Biochemist: What surface does the binder cover on this target, a DUF6291 domain-containing protein from Bacteroidales?

Structural biologist: A mostly helical patch in its C-terminal half, where hydrophobic side chains lie among charged ones. All the structures and binding effects discussed here are computed predictions, not measurements.

Biochemist: The target sequence is: MKRTFKFDGEWKAAIGMLPQKMQQQLIGAIIRYQQTGEESKLPPVAAALFMVIKCTVDRRAAVAARQRERRNRNAAAKPVPETSEEKTRRIGSLLKQNRRYLRLIARKFNVAHADIKSSIDKVIAWLISTGTEIEDTEAFMTYLYPQILTLRKR

The starting design, a 90-residue minibinder, is: DDRDRDDRDRDDRDRDDEELDRQVIRLLDRFERAIEDFRAILDAAIKIYERSGDLEAAIEIIEAATPYYEKNLKKIRKKGKGVYDRLLKQ

Backbone model:
Amino acid sequence: MKRTFKFDGEWKAAIGMLPQKMQQQLIGAIIRYQQTGEESKLPPVAAALFMVIKCTVDRRAAVAARQRERRNRNAAAKPVPETSEEKTRRIGSLLKQNRRYLRLIARKFNVAHADIKSSIDKVIAWLISTGTEIEDTEAFMTYLYPQILTLRKR
Amino acid sequence: DDRDRDDRDRDDRDRDDEELDRQVIRLLDRFERAIEDFRAILDAAIKIYERSGDLEAAIEIIEAATPYYEKNLKKIRKKGKGVYDRLLKQ
């Protein structure tokens, strides 16, 4: 998990102007977006506010990606390493192809292999689009597991 | 005896596979618990908002809980270091 969840004071004020049910929907949508990258269906006013907040979330992710890029330039004299994107795709692909892993997840959470693979694809896309680096497979799992839990209906 | 040794070697490999599976399940259990605990805090914050209309209090609870959740996930990753990598090698 790379980002600390934080609401700006302006967000709090703007959210407070909405009806209570809309506030609940928007808070949930913001949290879901920060954790998984999935956008939620919202009433029009809440959707407009969500788009403003999403721009801030995306901007913070872009700043983090730029800082990682500076560190990578400092290492440019070394052999060309696997890029963050290549690593993320490699880990995701290995997890999707590992039948033992899929069986363990499917059995534990009562979810289909196809749904697990779809969740992995969503996490790959989210990590790449946000420029989020993962160190290892365990880090990948911190993004994957919340997706899998949303599939479990019990 | 060669038969006895072959059986012992196979049992050792089966035991190692079972131990790796248990380590993966244990790691998944820890992630599940950490995420569910955080979701319970989020649900509690939403209920506080529903009862009182105090959006600021709900946000403060969520903001206070988030760093703790992230720290807890980092600890779980450290305890399970390399488990998934060993699984993926096989």

Binder K81 sits in a loop, and its contacts are unknown because the starting design has no reliable placement on the target. Does K81R leave predicted affinity intact?

Structural biologist: Yes, it is about the same, and the start remains the running best. R81 only grazes target E138. Exchanging one long, positive side chain for another seems to matter little here.

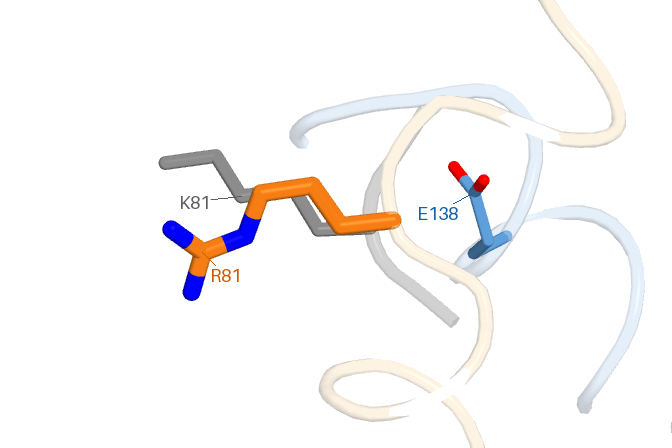
Binder change K81R beside target E138; in close-ups the old side chain is gray, the new one orange and the target's residues blue. Only one of the repeated predictions is pictured each time, with dashes for its possible hydrogen bonds; some don't hold up in repeat predictions, and the text doesn't count them.

Biochemist: Binder R77, in helix 2, likewise has no dependable contacts. Is the R77A variant predicted to bind more tightly or more loosely than the running best?

Structural biologist: Much more tightly, so it becomes the running best. A77 rests against target E138. An arginine might seem the natural partner for that acid, but in this design the long side chain may keep helix 2 from settling.

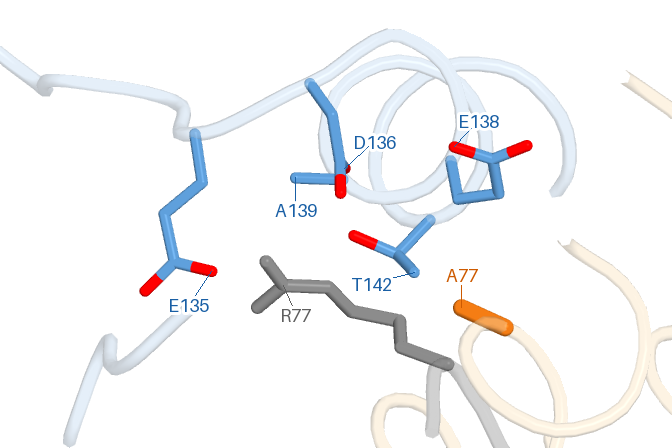
Binder change R77A with target E135, D136, E138, A139 and T142.

Biochemist: Now take L42E, L55R, E70D and A77R. Binder L42, in helix 1, touches target I31. In helix 2, L55 meets target I15 and I27, E70 meets target R3 and hydrogen-bonds to the T4 backbone, and A77 meets target E138. Do we lose predicted affinity?

Structural biologist: Yes, it falls sharply, and the binder can no longer be placed reliably. Charging two leucines that lay against hydrophobic residues is probably costly, and the arginine is back at 77, but the causes can't be separated.

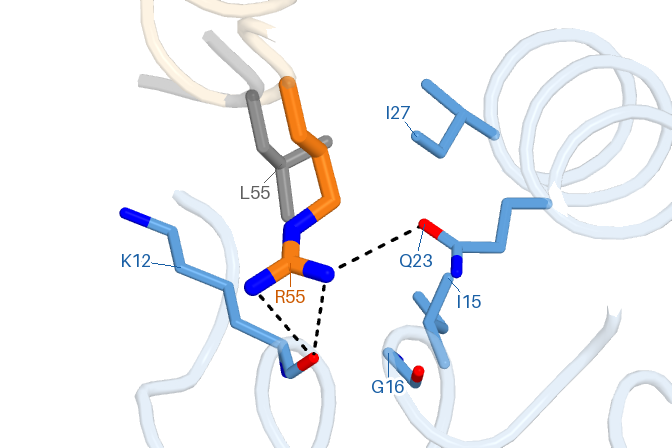
Binder change L55R with target K12, I15, G16, Q23 and I27.

Biochemist: What about L28T, I35V, I59V and L73Q? In binder helix 1, L28 lies against target I105, K108, F109 and Y145, and I35 against target Y145, P146 and L149. In helix 2, I59 touches target F7 and K12, and L73 target T142. Does affinity hold in the prediction?

Structural biologist: Yes, it is roughly level, so the running best stays. T28 gives up target I105 but hydrogen-bonds to Y145. V35 loses target Y145, V59 has no lasting contact, and Q73 keeps target T142. Binder I25 and F31 gain contacts while others disappear, so gains may offset losses.

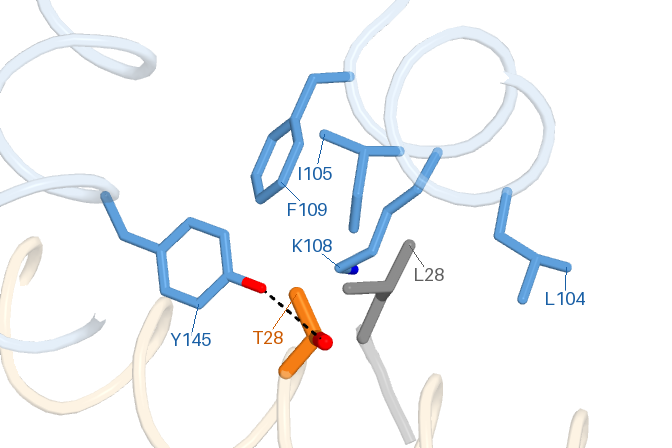
Binder change L28T with target L104, I105, K108, F109 and Y145.

Biochemist: Consider D17R, I25L, E70R and A77R. In binder helix 1, D17 forms a salt bridge and a backbone hydrogen bond with target R100, and I25 touches target L104. E70 contacts target R3 and T4, and A77 target E138. Is predicted binding tighter or looser?

Structural biologist: Far looser. R17 keeps the backbone bond but puts a positive charge near target R100, L25 still touches target L104, and R70 loses its partners. R77 forms salt bridges with target E135 and D136, so attractive new pairs don't guarantee a better design. No single change can be blamed.

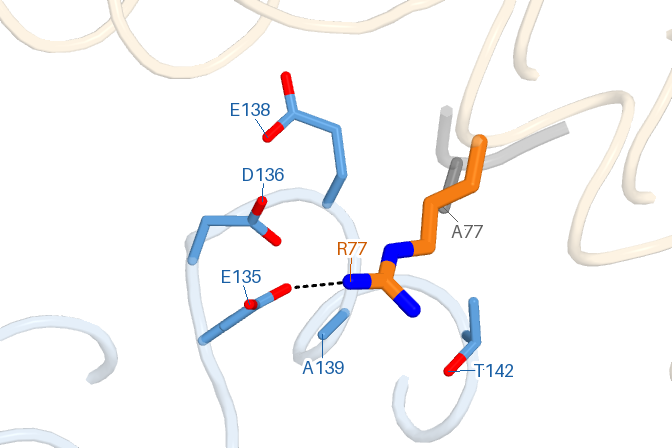
Binder change A77R with target E135, D136, E138, A139 and T142, the old binder laid onto the new pose.

Biochemist: Then I35M, I59W, Y69M and Y84L. Binder I35 sits on target Y145, P146 and L149, and I59 on target F7 and K12. Y69, in helix 2, brushes target Q35 and P146. Y84, in helix 3, lies against target E138 and M141 and hydrogen-bonds to Y145. Do these cost us affinity?

Structural biologist: Yes, the predicted loss is large, and no trustworthy binding position emerges. Leucine can't make the tyrosine's hydrogen bond, and tryptophan may be too bulky at 59, though neither is examined alone.

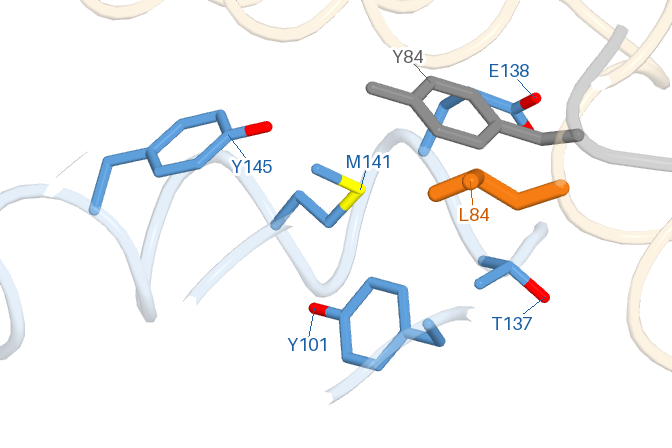
Binder change Y84L with target Y101, T137, E138, M141 and Y145.

Biochemist: Binder F31, in helix 1, leans on target Y145. Does F31A preserve affinity?

Structural biologist: No, predicted affinity drops. A31 still touches target Y145, but the binder shifts, and its E32 loses target F109 as other contacts rearrange. The phenyl ring probably fills space that helps set the binder's position.

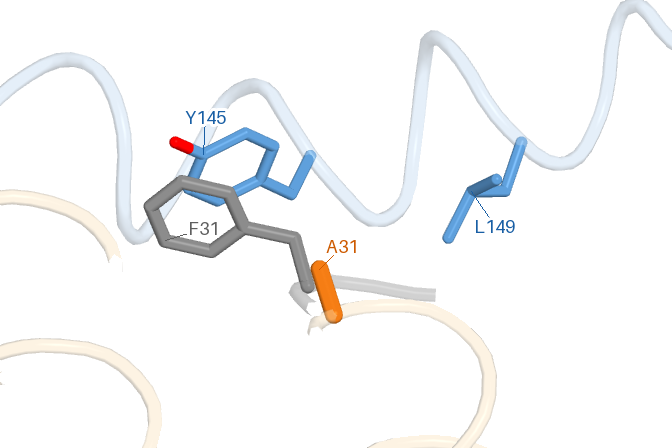
Binder change F31A with target Y145 and L149, the old binder laid onto the new pose.

Biochemist: Binder A77 rests on target E138. Is the A77Q variant expected to bind more tightly or more loosely?

Structural biologist: Much more loosely, and its placement becomes uncertain, leaving no contacts to explain why. In this particular background, glutamine seems a poor substitute for alanine.

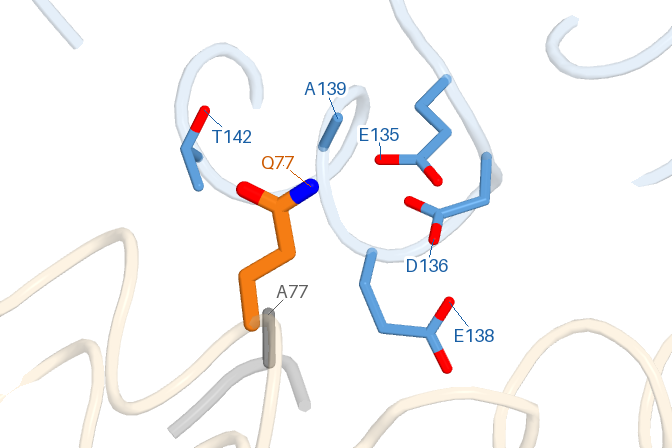
Binder change A77Q with target E135, D136, E138, A139 and T142.

Biochemist: Binder E70 touches target R3 and hydrogen-bonds to the T4 backbone. If we make E70F, do we lose affinity?

Structural biologist: Yes, it falls in the prediction. F70 just skims target T4. A phenyl ring can't replace that hydrogen bond or complement a nearby arginine's charge, which may explain the loss.

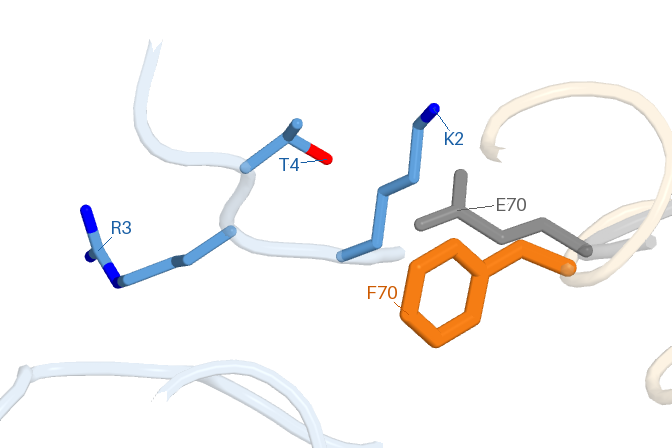
Binder change E70F with target K2, R3 and T4.

Biochemist: Back to binder F31, against target Y145. Does F31W leave affinity intact?

Structural biologist: No, the computed affinity drops steeply. W31 reaches target M141 and T142 as well as Y145, but the binder moves and its E32 loses target L149. The larger ring seems to gain its contacts by disturbing the overall fit.

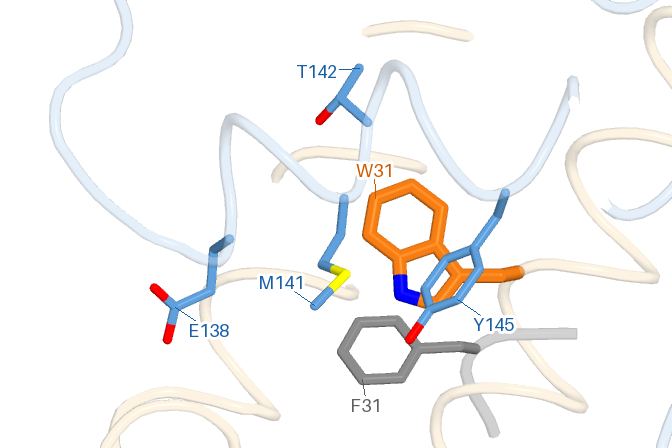
Binder change F31W with target E138, M141, T142 and Y145.

Biochemist: Take D17R, L28A, A77Q and L87F together. Binder D17 pairs with target R100, L28 touches target I105, K108, F109 and Y145, and A77 target E138. L87, in helix 3, meets target R100 and Y101 and makes a backbone hydrogen bond to N98. Is predicted binding tighter or looser?

Structural biologist: Tighter, and all four carry forward in the new running best. R17 hardly reaches target R100, and A28 keeps its partners except target I105. Q77 spreads across target E138, A139 and T142, while F87 adds target L104 but lacks the N98 bond. Binder V24, I25 and F31 find new contacts too. Perhaps the smaller residue at 28 and larger one at 87 let the helices reseat. No change earns the credit alone, but since A77Q was harmful by itself, its effect evidently depends on the others.

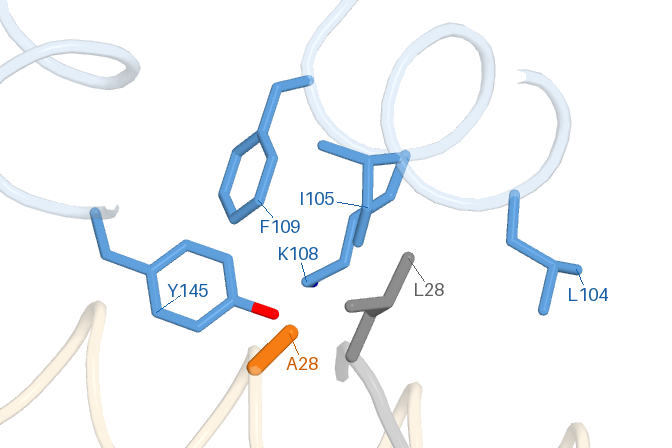
Binder change L28A with target L104, I105, K108, F109 and Y145.

Biochemist: From there, consider R17H, F31Y, I35V and L88Q. Binder R17 grazes target R100, F31 now covers target M141, T142 and Y145, and I35 target Y145, P146 and L149. L88, in helix 3, nestles against target L94, L95 and N98. Do we lose affinity?

Structural biologist: Yes, the predicted affinity falls. H17 makes a backbone hydrogen bond to target R100, and Y31 keeps the same partners. V35 loses target Y145, Q88 makes only glancing contacts, and binder D85 loses its hydrogen bond to target T137. Thinner hydrophobic packing is a plausible cause, though the changes aren't separated.

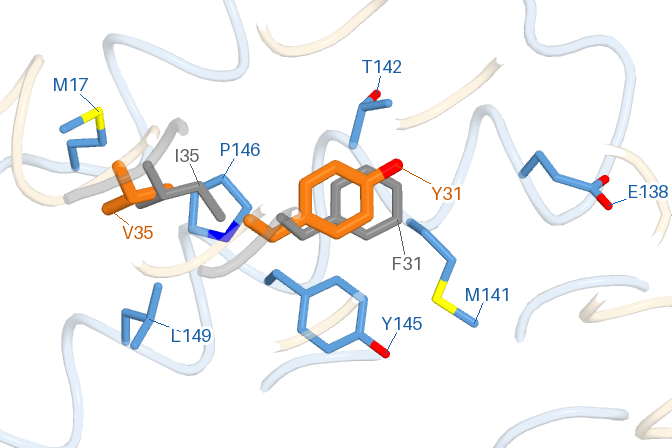
Binder changes F31Y and I35V with target M17, E138, M141, T142, Y145, P146 and L149.

Biochemist: With binder F31 on target M141, T142 and Y145, does F31W preserve affinity in this background?

Structural biologist: No, it is predicted to drop. W31 adds target E138 and a hydrogen bond to T142, while binder Q77 trades its packing on target T142 for a hydrogen bond. The contacts don't explain the loss, but phenylalanine may simply fit this space best.

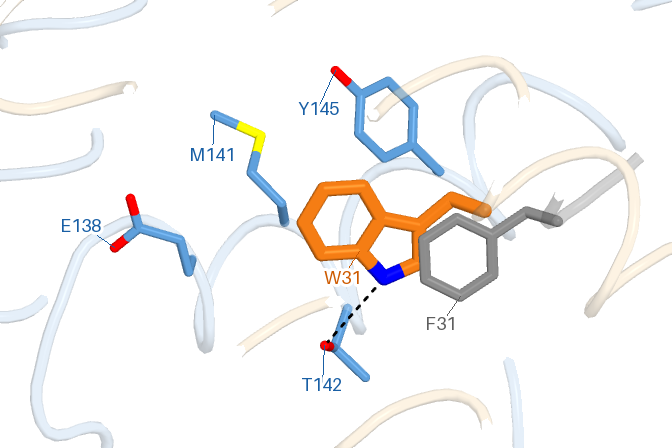
Binder change F31W with target E138, M141, T142 and Y145.

Biochemist: What of E36Q, F38I, I46F and Q77T? In binder helix 1, E36 forms a salt bridge with target R152, while F38 and I46 have no consistent target contact. Q77 touches target E138, A139 and T142. Tighter or looser than the running best?

Structural biologist: Looser, by prediction. Q36 loses the salt bridge, T77 keeps only target E138, and I38 and F46 still have no regular partner. The lost charge pair and shorter reach could both contribute, as could altered packing within the binder.

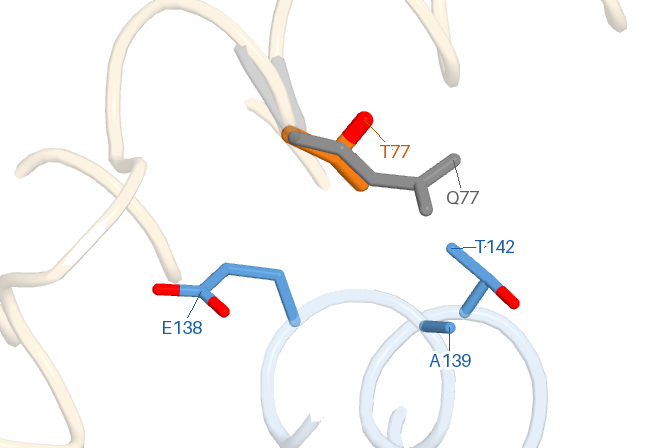
Binder change Q77T with target E138, A139 and T142.

Biochemist: Suppose we make I35V, Y49H, G80A and L88P. Binder I35 touches target Y145, P146 and L149, and Y49, also in helix 1, has no stable partner. G80, in helix 2, brushes target E138, and L88 meets target L94, L95 and N98. Do we lose affinity?

Structural biologist: No, predicted affinity is about level, and the running best stays. H49 hydrogen-bonds to target Q20, Q23 and Q24, and A80 still brushes target E138. V35 loses target Y145, P88 only skims target N98, and binder R39, Y84 and D85 lose hydrogen bonds. The histidine's new bonds may compensate.

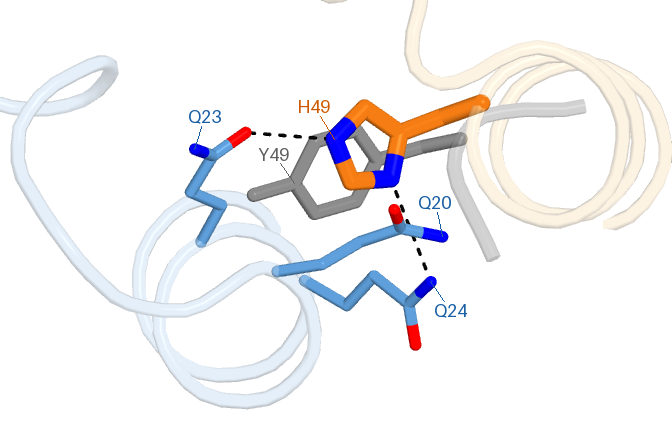
Binder change Y49H with target Q20, Q23 and Q24, the old binder laid onto the new pose.

Biochemist: Binder E63, in helix 2, has no persistent target contact. Does E63Q leave affinity intact?

Structural biologist: Yes, it is essentially unchanged in the prediction, so the change isn't kept. Q63 touches target V52, but neither that contact nor the lost charge seems to count for much.

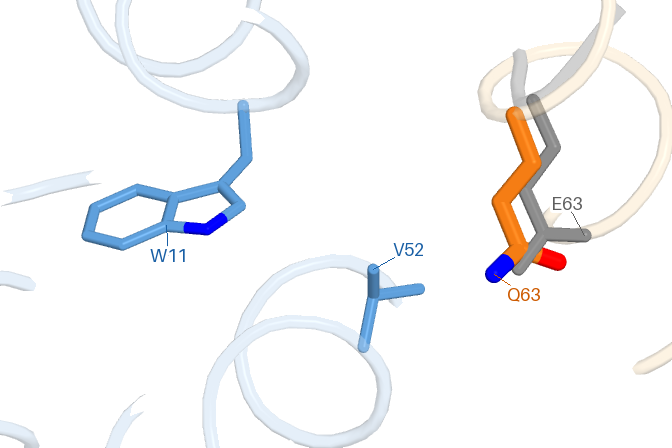
Binder change E63Q with target W11 and V52.

Biochemist: Which design is best overall?

Structural biologist: The one differing from the start by D17R, L28A, R77Q and L87F. It is predicted to bind far better than the start, with a confidently modelled interface.

Its sequence is: DDRDRDDRDRDDRDRDREELDRQVIRLADRFERAIEDFRAILDAAIKIYERSGDLEAAIEIIEAATPYYEKNLKKIQKKGKGVYDRFLKQ

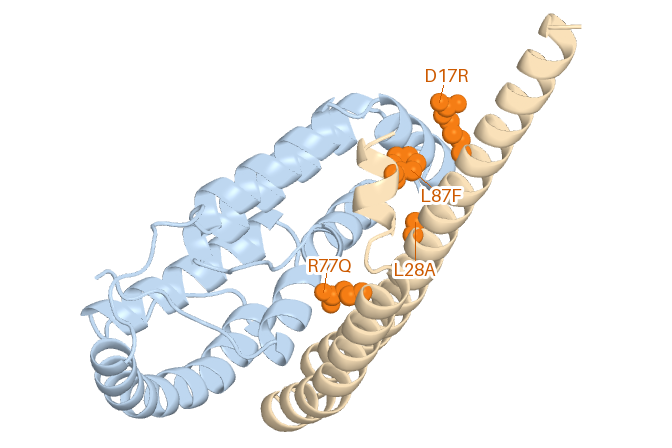
The whole final complex, with the target pale blue, the binder pale orange and side chains that differ from the start as orange spheres.

Biochemist: So what does this target want from a binder?

Structural biologist: The predictions favor a hydrophobic face on binder helix 1, with V24, I25, a small A28, F31 and I35 covering the target from Y101 to L149. Phenylalanine at 31 does better than alanine or tryptophan. Around that face they favor acids: binder D21 for target R100, D29 and E32 for target K108, and E32 and E36 for target R152. Binder R39 adds hydrogen bonds to target P146 and T150.

In helix 3, they favor aromatic Y84 near target M141 and Y145, aromatic F87 on target Y101 and L104, and L88 on target L94 and L95, with D85 bonding to target T137. Binder 77, facing target E138, suits alanine, or glutamine alongside its companion changes. Many of these preferences come from modelled contacts or grouped changes, so they are tentative. The predictions argue against arginine at 77, phenylalanine at 70, charges at hydrophobic contacts, and assuming that more contacts mean a better fit.